The binder covers a largely acidic face of a DUF5655 domain-containing protein from Acidithrix. The surface is built from helices, nearby loops and a little strand, with hydrophobic side chains set among the charges. The binder is a nanobody (VHH) that reaches it with its three variable loops, CDR1, CDR2 and CDR3.

Target sequence: MTDELEPISSVDMVAAALRADTSDLNLLGQALSSKLESLLPAGMVEVRREKSLSNRFSKREGKVIALTIRTNNQVLELNQDKPGHINPQISQSVKGVVISRRSVELDDWLLALASELTALAASNANARNALINLLG

Starting nanobody: QVQLVESGGGLVQAGGSLRLSCAASGISLRYKSLAWYRQDPGKQRALVARIGFLGGIKYDDSVKGRFTISRDNAKNTVHLQMNSLKPEDTAVYYCNAYRVLTDTNYWGQGTQVTVSS

In silico complex, binder last:
């Protein structure tokens, strides 16, 4: 008889749906921000981009260099700490104050994000509907 | 009670192969980052290979192309195929599972790998 097993419910499906088949932060950050903008209230997702020096005729937004998701008790970050290298981080926050930060692997970061989205969907009908649409 | 049990270590001549296995009981490996670490006497454990729950893989540079990490969620196991072994690969190898949601590491007791020249 096995001990307590991890739930295999919607959290792993959400994590899989969030994953882009790329390790390029620009592509991953664009894919995630696109999916998350319809799921989350404004202000929970912050995208930081490199600034373009060509302002006059450039209609392109700069490449994504950081993605930050702030929930009630965590801050989930994807940062480019050098070209082509993603540094996923999870911070614990209490009343808006970050009390710890750790680097994790991308799969673990996606699982943490999926867990936060699933929790939000439990208490927010718009988030629930958007999460259902994400799962397809 | 949670238990990770390594097997498959032993003595092998240089150029040979070993397959390490790690079986878990008391926890599911499904949603965990799984890894093999090595430890040399008097040193801290060093990462050899890691595989995420969605299949993302990382290797230490010294083993790339020679070692292959894999996981079998249905059997609740993680494996390390070690090919083209060198005397420098001699160490105690540990299985690790990491649960990000609680920032918790689970460790096996280790298995000795010895590569003779």
């Amino acid at each position: 008889m096995t001990d307590e097993l991890e739930p295999i419910s919607s959290v792993d499906m959400v994590a899989a749906a969030l994953r882009a088949d790329t390790s390029d932060l620009n592509l991953l950050g664009q894919a995630l921000s696109s999916k998350l903008e319809s799921l989350l209230p404004a202000g929970m997702v912050e995208v930081r981009r490199e600034k373009s020096l060509s302002n006059r005729f450039s209609k392109r937004e700069g490449k994504v260099i950081a993605l930050t998701i702030r929930t009630n008790n965590q801050v989930l970050e994807l940062n480019q700490d050098k070209p082509g290298h993603i540094n996923p981080q999870i911070s614990q926050s209490v009343k808006g104050v970050v009390i710890s930060r750790r680097s994790v692997e991308l799969d673990d970061w996606l699982l943490a994000l999926a867990s936060e989205l699933t929790a939000l969907a439990a208490s927010n009908a718009n988030a629930r509907n958007a999460l259902i649409n994400l799962l397809g | 009670q949670v238990q990770l049990v390594e097997s498959g270590g032993g003595l092998v001549q240089a150029g040979g192969s070993l397959r390490l296995s790690c079986a878990a009981s008391g926890i599911s490996l499904r949603y965990k980052s799984l890894a093999w670490y090595r430890q040399d006497p008097g040193k801290q454990r060093a990462l050899v290979a890691r595989i995420g729950f969605l299949g993302g893989i990382k290797y230490d540079d010294s083993v790339k192309g020679r070692f292959t990490i894999s996981r079998d969620n249905a059997k609740n196991t993680v494996h390390l195929q070690m090919n083209s072994l060198k005397p420098e690969d001699t160490a105690v190898y540990y299985c690790n599972a990491y649960r990000v949601l609680t920032d918790t590491n689970y460790w096996g007791q280790g298995t000795q790998v010895t590569v003779s020249s």

Residues are numbered sequentially along each chain, without an antibody numbering scheme. All structures and effects on binding here are computed, based on how a structure prediction model judges the interface, and none is measured.

## Design 1: position 31

Mutating the nanobody's tyrosine 31 to phenylalanine lowers predicted affinity. In the starting design, this CDR1 tyrosine rests against the target's Ile8 and Asp12, hydrogen bonding to the Ile8 backbone and to Asp12. Phenylalanine keeps the ring but lacks the hydroxyl, and the complex is no longer placed with confidence. The site probably needs a hydrogen bond donor.

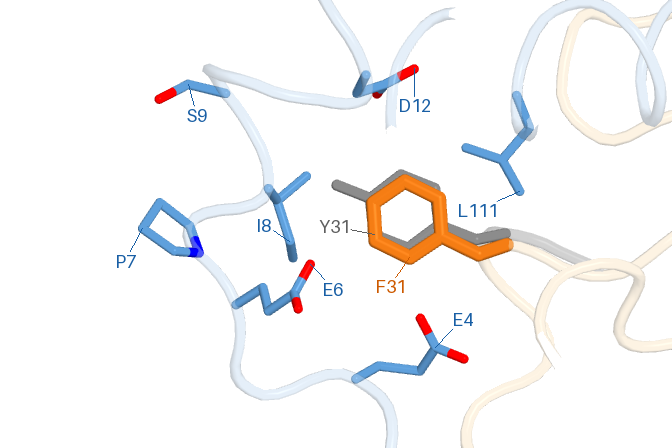
Tyrosine 31 to phenylalanine near the target's Ile8, Asp12 and Leu111, with the old side chain gray, the new one orange and target residues blue. Throughout, dashed lines are the polar contacts of just the one model drawn; the discussion ignores those that don't recur across predictions.

## Design 2: position 33

With serine 33 to phenylalanine, predicted binding is weaker. This CDR1 serine only grazes the target's Glu105 and Asp108. The mutant has no reliable placement, perhaps because a bulky, nonpolar ring fits poorly beside these carboxylates.

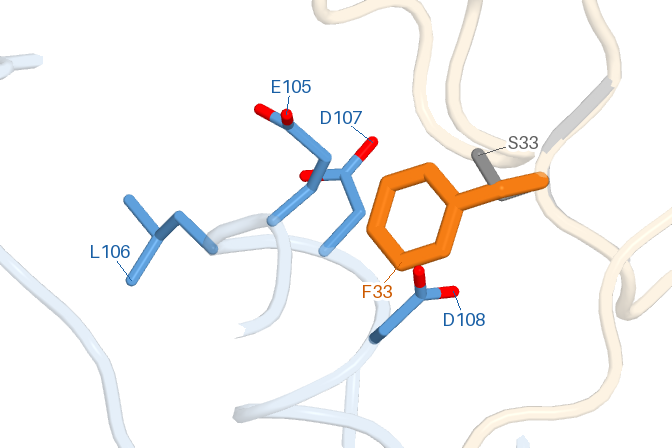
Serine 33 to phenylalanine, overlaid on the earlier pose beside the target's Glu105 and Asp108.

## Design 3: position 33

Serine 33 to arginine is also predicted to impair binding. A positive charge might seem suited to the target's Glu105 and Asp108, yet the model finds no dependable arrangement. Since phenylalanine and arginine are both large, limited room is the likelier explanation.

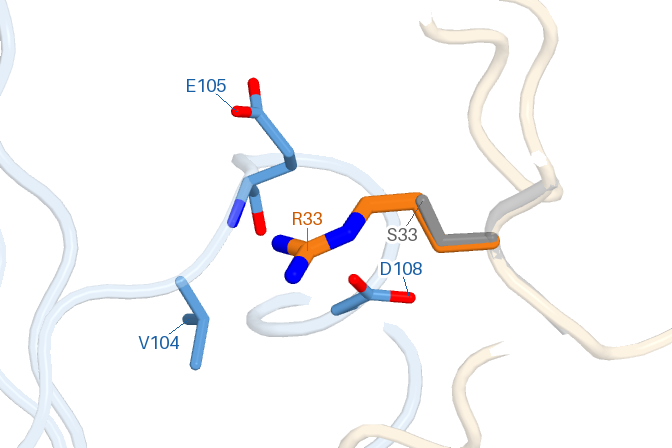
Serine 33 to arginine, overlaid on the earlier pose near the target's Val104, Glu105 and Asp108.

## Design 4: position 100

Predicted affinity is lower with valine 100 to serine. This CDR3 valine sits against the target's Asp108 and Leu111 while its backbone hydrogen bonds to Arg102. Serine could keep that backbone bond but offers little hydrophobic surface, which may be why the docking becomes uncertain.

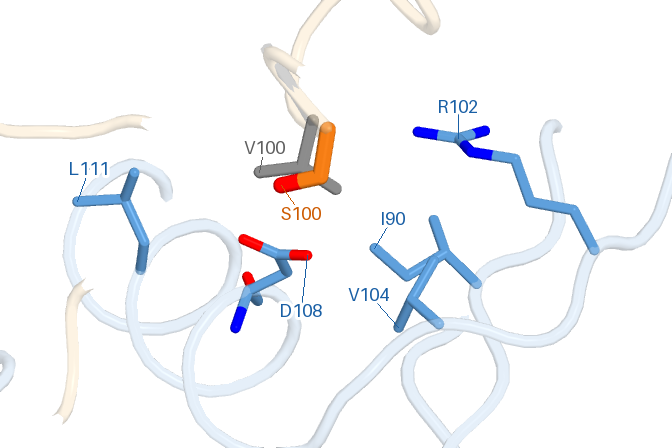
Valine 100 to serine, overlaid on the earlier pose among the target's Arg102, Asp108 and Leu111.

## Design 5: position 101

Changing leucine 101 to proline gives weaker predicted binding. The leucine, also in CDR3, lies against Ala112 on a target helix. Proline has less reach and constrains the backbone; either could account for the lack of a convincing complex.

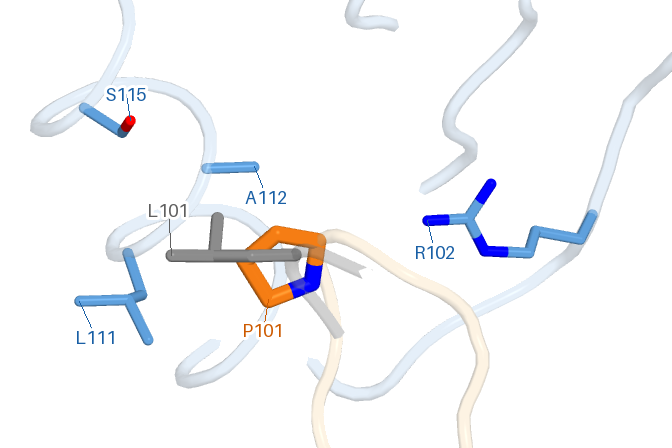
Leucine 101 to proline, overlaid on the earlier pose near the target's Leu111, Ala112 and Ser115.

## Design 6: position 101

Leucine 101 to isoleucine is predicted to impair binding as well, leaving the placement unresolved. Isoleucine is similarly hydrophobic but branches closer to the backbone. Together with proline, it suggests that leucine's particular shape matters beside the target's Ala112.

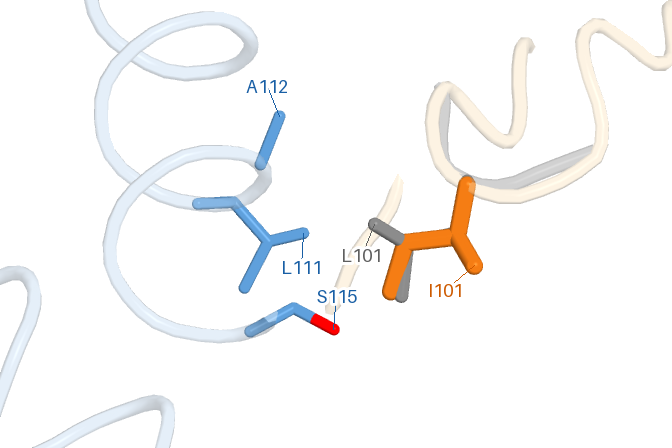
Leucine 101 to isoleucine beside the target's Leu111, Ala112 and Ser115.

## Design 7: position 54

For leucine 54 to lysine, predicted affinity is lower. This CDR2 leucine nestles against the target's Ala16, Arg19 and Asp107, with a backbone hydrogen bond to Asp107. The lysine version yields no trustworthy pose. It trades a compact hydrophobic group for a positive charge that Arg19 may repel.

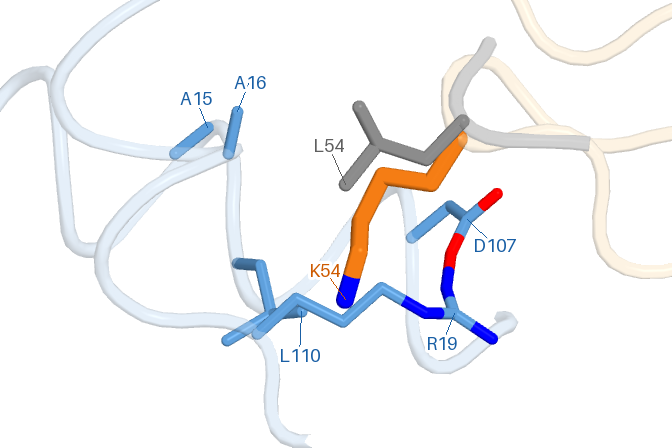
Leucine 54 to lysine, overlaid on the earlier pose near the target's Ala16, Arg19 and Asp107.

## Design 8: position 100

Predicted binding is weaker with valine 100 to proline, and the nanobody's placement is again uncertain. Proline lacks an amide hydrogen and restricts the loop, so it may disturb the backbone bond to the target's Arg102. Like serine, it probably cannot reproduce valine's fit against Leu111.

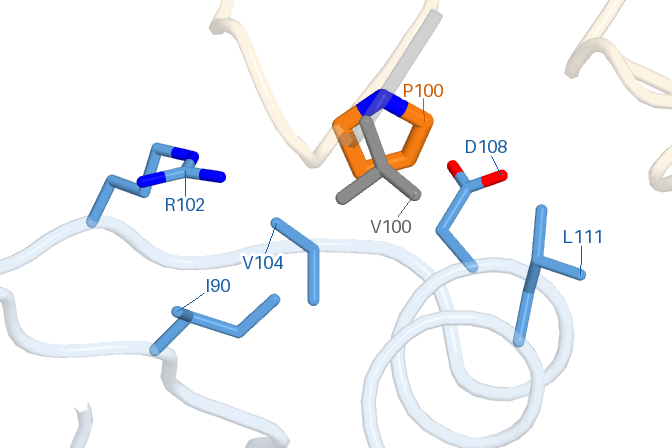
Valine 100 to proline, overlaid on the earlier pose near the target's Arg102, Asp108 and Leu111.

## Design 9: positions 52 and 58

Glycine 52 to lysine, together with lysine 58 to alanine, lowers predicted affinity. In CDR2, Gly52 just brushes the target's Asp107, and Lys58 forms a salt bridge with Glu105. The pair adds bulk in one place and removes a charge partner in another. No clear pose emerges, and this design cannot separate the two effects.

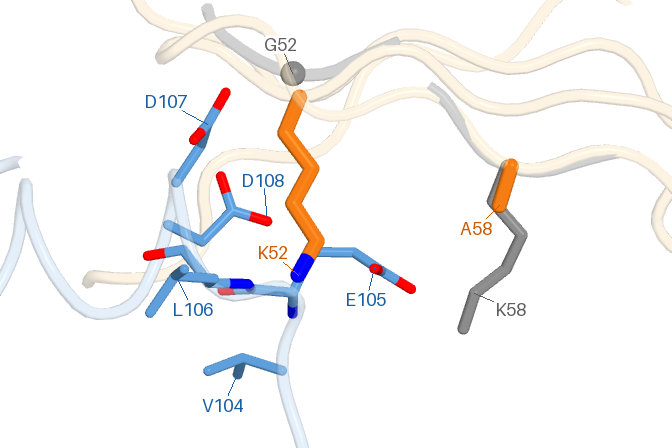
Glycine 52 to lysine and lysine 58 to alanine, overlaid on the earlier pose by the target's Glu105 and Asp107.

## Design 10: positions 53 and 55

Combining phenylalanine 53 to lysine with glycine 55 to lysine is predicted to impair binding. The nanobody's Phe53 presses against the target's Ala15, Asp107 and Leu111, while the Gly55 backbone hydrogen bonds to Asp107. Losing the ring or straining the CDR2 turn could each explain why the mutant cannot be docked confidently. The starting sequence remains the best design so far.

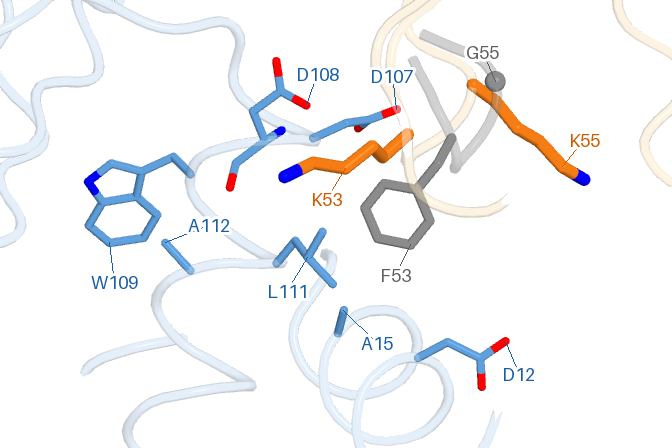
Phenylalanine 53 to lysine and glycine 55 to lysine, overlaid on the earlier pose near the target's Ala15, Asp107 and Leu111.

## Design 11: position 26

With glycine 26 to arginine, predicted affinity is higher. Neither residue makes a lasting target contact from this CDR1 position, although the nanobody's Leu54 gains a backbone hydrogen bond to the target's Arg19. The contacts offer no direct explanation; long-range attraction to the acidic surface or a shift in the loop may contribute. Arg26 is carried forward.

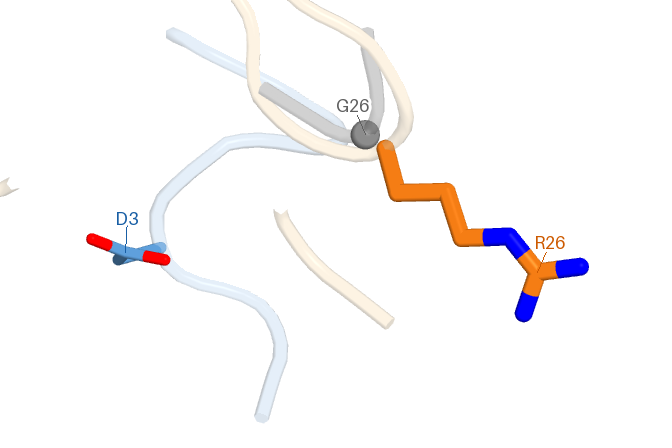
Glycine 26 to arginine, shown with the target's Asp3.

## Design 12: positions 31 and 106

Adding tyrosine 31 to arginine and tyrosine 106 to serine makes predicted binding much stronger. In the best design so far, Tyr31 hydrogen bonds to the target's Asp12 and leans on Asp12 and Leu111. Arginine instead forms a salt bridge with Asp12, supplying the donors that phenylalanine lacked along with a complementary charge. Position 106, in CDR3, makes no persistent contact before or after, and the nanobody's Phe53 loses its packing against the target's Asp107. The salt bridge is a plausible cause, but neither mutation is tested alone. Both are kept.

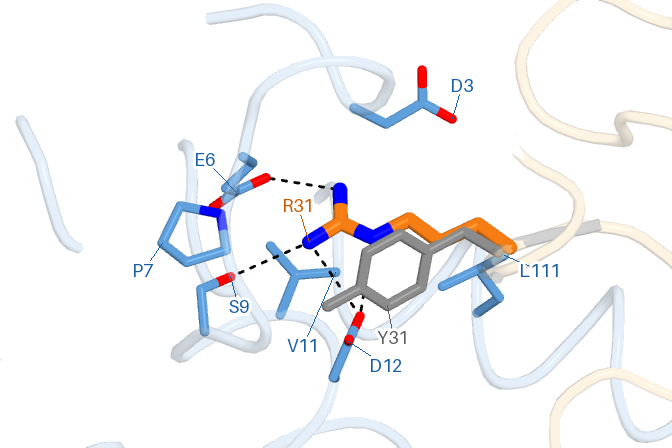
Tyrosine 31 to arginine near the target's Glu6, Ser9, Asp12 and Leu111.

## Design 13: position 30

Arginine 30 to histidine is predicted to improve binding. At this CDR1 position, a salt bridge with the target's Asp12 becomes a hydrogen bond, which does not by itself explain a gain. With the nanobody's Arg31 now engaging the same aspartate, a smaller, mostly neutral neighbor may ease crowding and repulsion. His30 joins the best design so far.

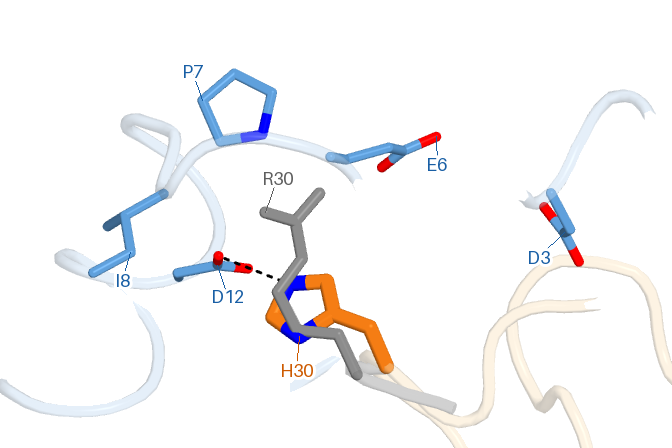
Arginine 30 to histidine near the target's Glu6, Ile8 and Asp12.

## Design 14: positions 26 and 28

Predicted affinity is lower when arginine 26 to glycine is paired with serine 28 to arginine. The nanobody's Arg26 now skims the target's Met1, a contact glycine lacks. Ser28 lightly touches the target's Glu4, whereas Arg28 lies against Glu6. Elsewhere, the nanobody's Leu54 gains packing with Ala16, but His30 loses its hydrogen bond to Asp12 and Arg31 its contact with Leu111. Moving the arginine may unsettle CDR1, though either mutation could be responsible. Neither is kept.

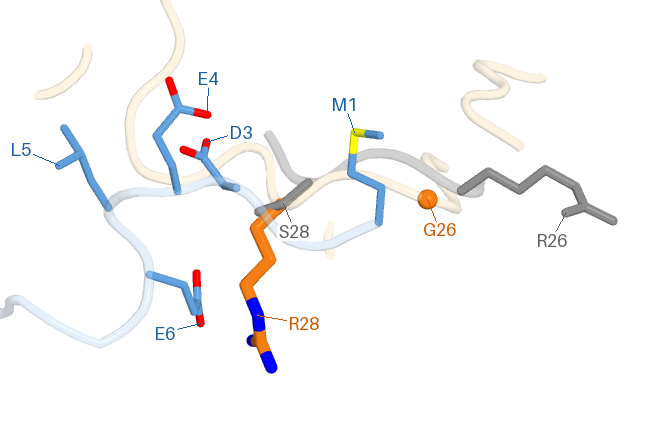
Arginine 26 to glycine and serine 28 to arginine beside the target's Met1, Glu4 and Glu6.

## Design 15: position 52

Glycine 52 to lysine, this time alone, makes predicted binding much weaker. The glycine makes only glancing contact with the target's Asp107, yet with lysine the model cannot settle on a complex. A long side chain probably crowds the CDR2 backbone away from that aspartate, despite the attractive charge. This may also have contributed in design 9.

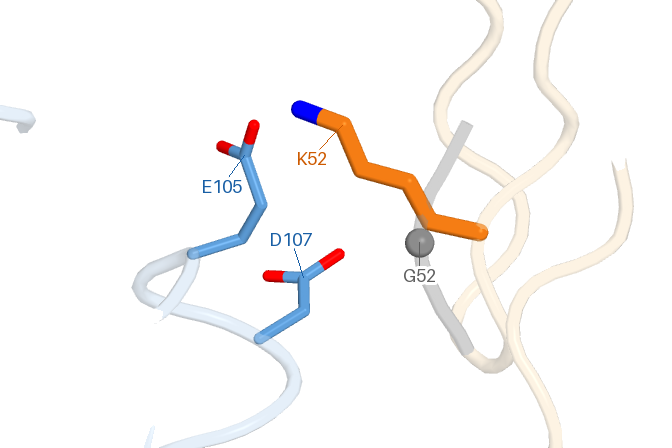
Glycine 52 to lysine near the target's Glu105 and Asp107.

## Design 16: position 27

Isoleucine 27 to valine leaves predicted affinity about the same. This CDR1 isoleucine has a marginal contact with the target's Asp3, which the shorter valine does not maintain. The contact appears to matter little, and Ile27 stays.

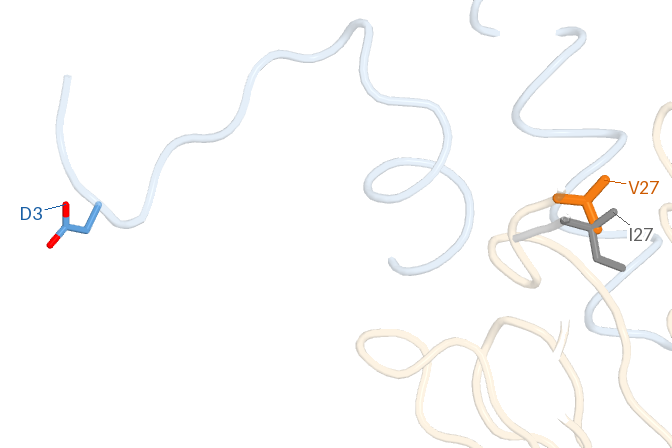
Isoleucine 27 to valine, shown with the target's Asp3.

## The resulting nanobody

Design 13 is the overall best, carrying glycine 26 to arginine, arginine 30 to histidine, tyrosine 31 to arginine and tyrosine 106 to serine. Its predicted binding is much stronger than the starting design's, although the interface is modelled with only moderate confidence.

Final sequence: QVQLVESGGGLVQAGGSLRLSCAASRISLHRKSLAWYRQDPGKQRALVARIGFLGGIKYDDSVKGRFTISRDNAKNTVHLQMNSLKPEDTAVYYCNAYRVLTDTNSWGQGTQVTVSS

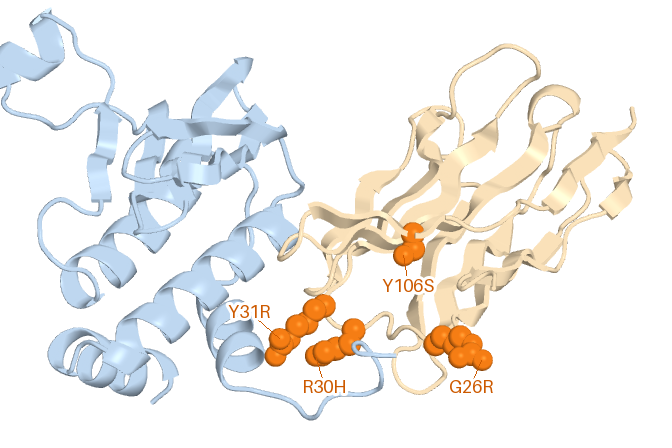
The whole final complex, with the target pale blue, the nanobody pale orange and side chains that differ from the start as orange spheres.

## What the target wants

The predictions favor hydrogen bond donors in CDR1, facing the target's Asp12. The nanobody's His30 hydrogen bonds to it, while Arg31 forms salt bridges with Asp12 and Glu6, hydrogen bonds to Ser9 and rests on Leu111. Arginine is also favored at peripheral position 26, for less clear reasons.

Hydrophobic side chains of the original shapes appear to suit the helices: the nanobody's Phe53, Val100 and Leu101 gather around the target's Leu111, and Leu54 lies against Ala15, Arg19 and Leu110. The backbone of nanobody residues 54 to 56 holds the target's Asp107, with glycine favored at 52. Around these, the nanobody's Arg50 and Lys58 pair with the target's Glu105, and Tyr98, Asp103 and the Val100 backbone engage its Arg102, though not all these contacts are tested individually.

The predictions argue against bulk at nanobody positions 33 and 52, a side chain without donors at 31, lysine at 54, serine or proline at 100, and proline or even isoleucine at 101. On this acidic surface, added positive charge seems to help only where it has room and leaves the hydrophobic packing largely intact.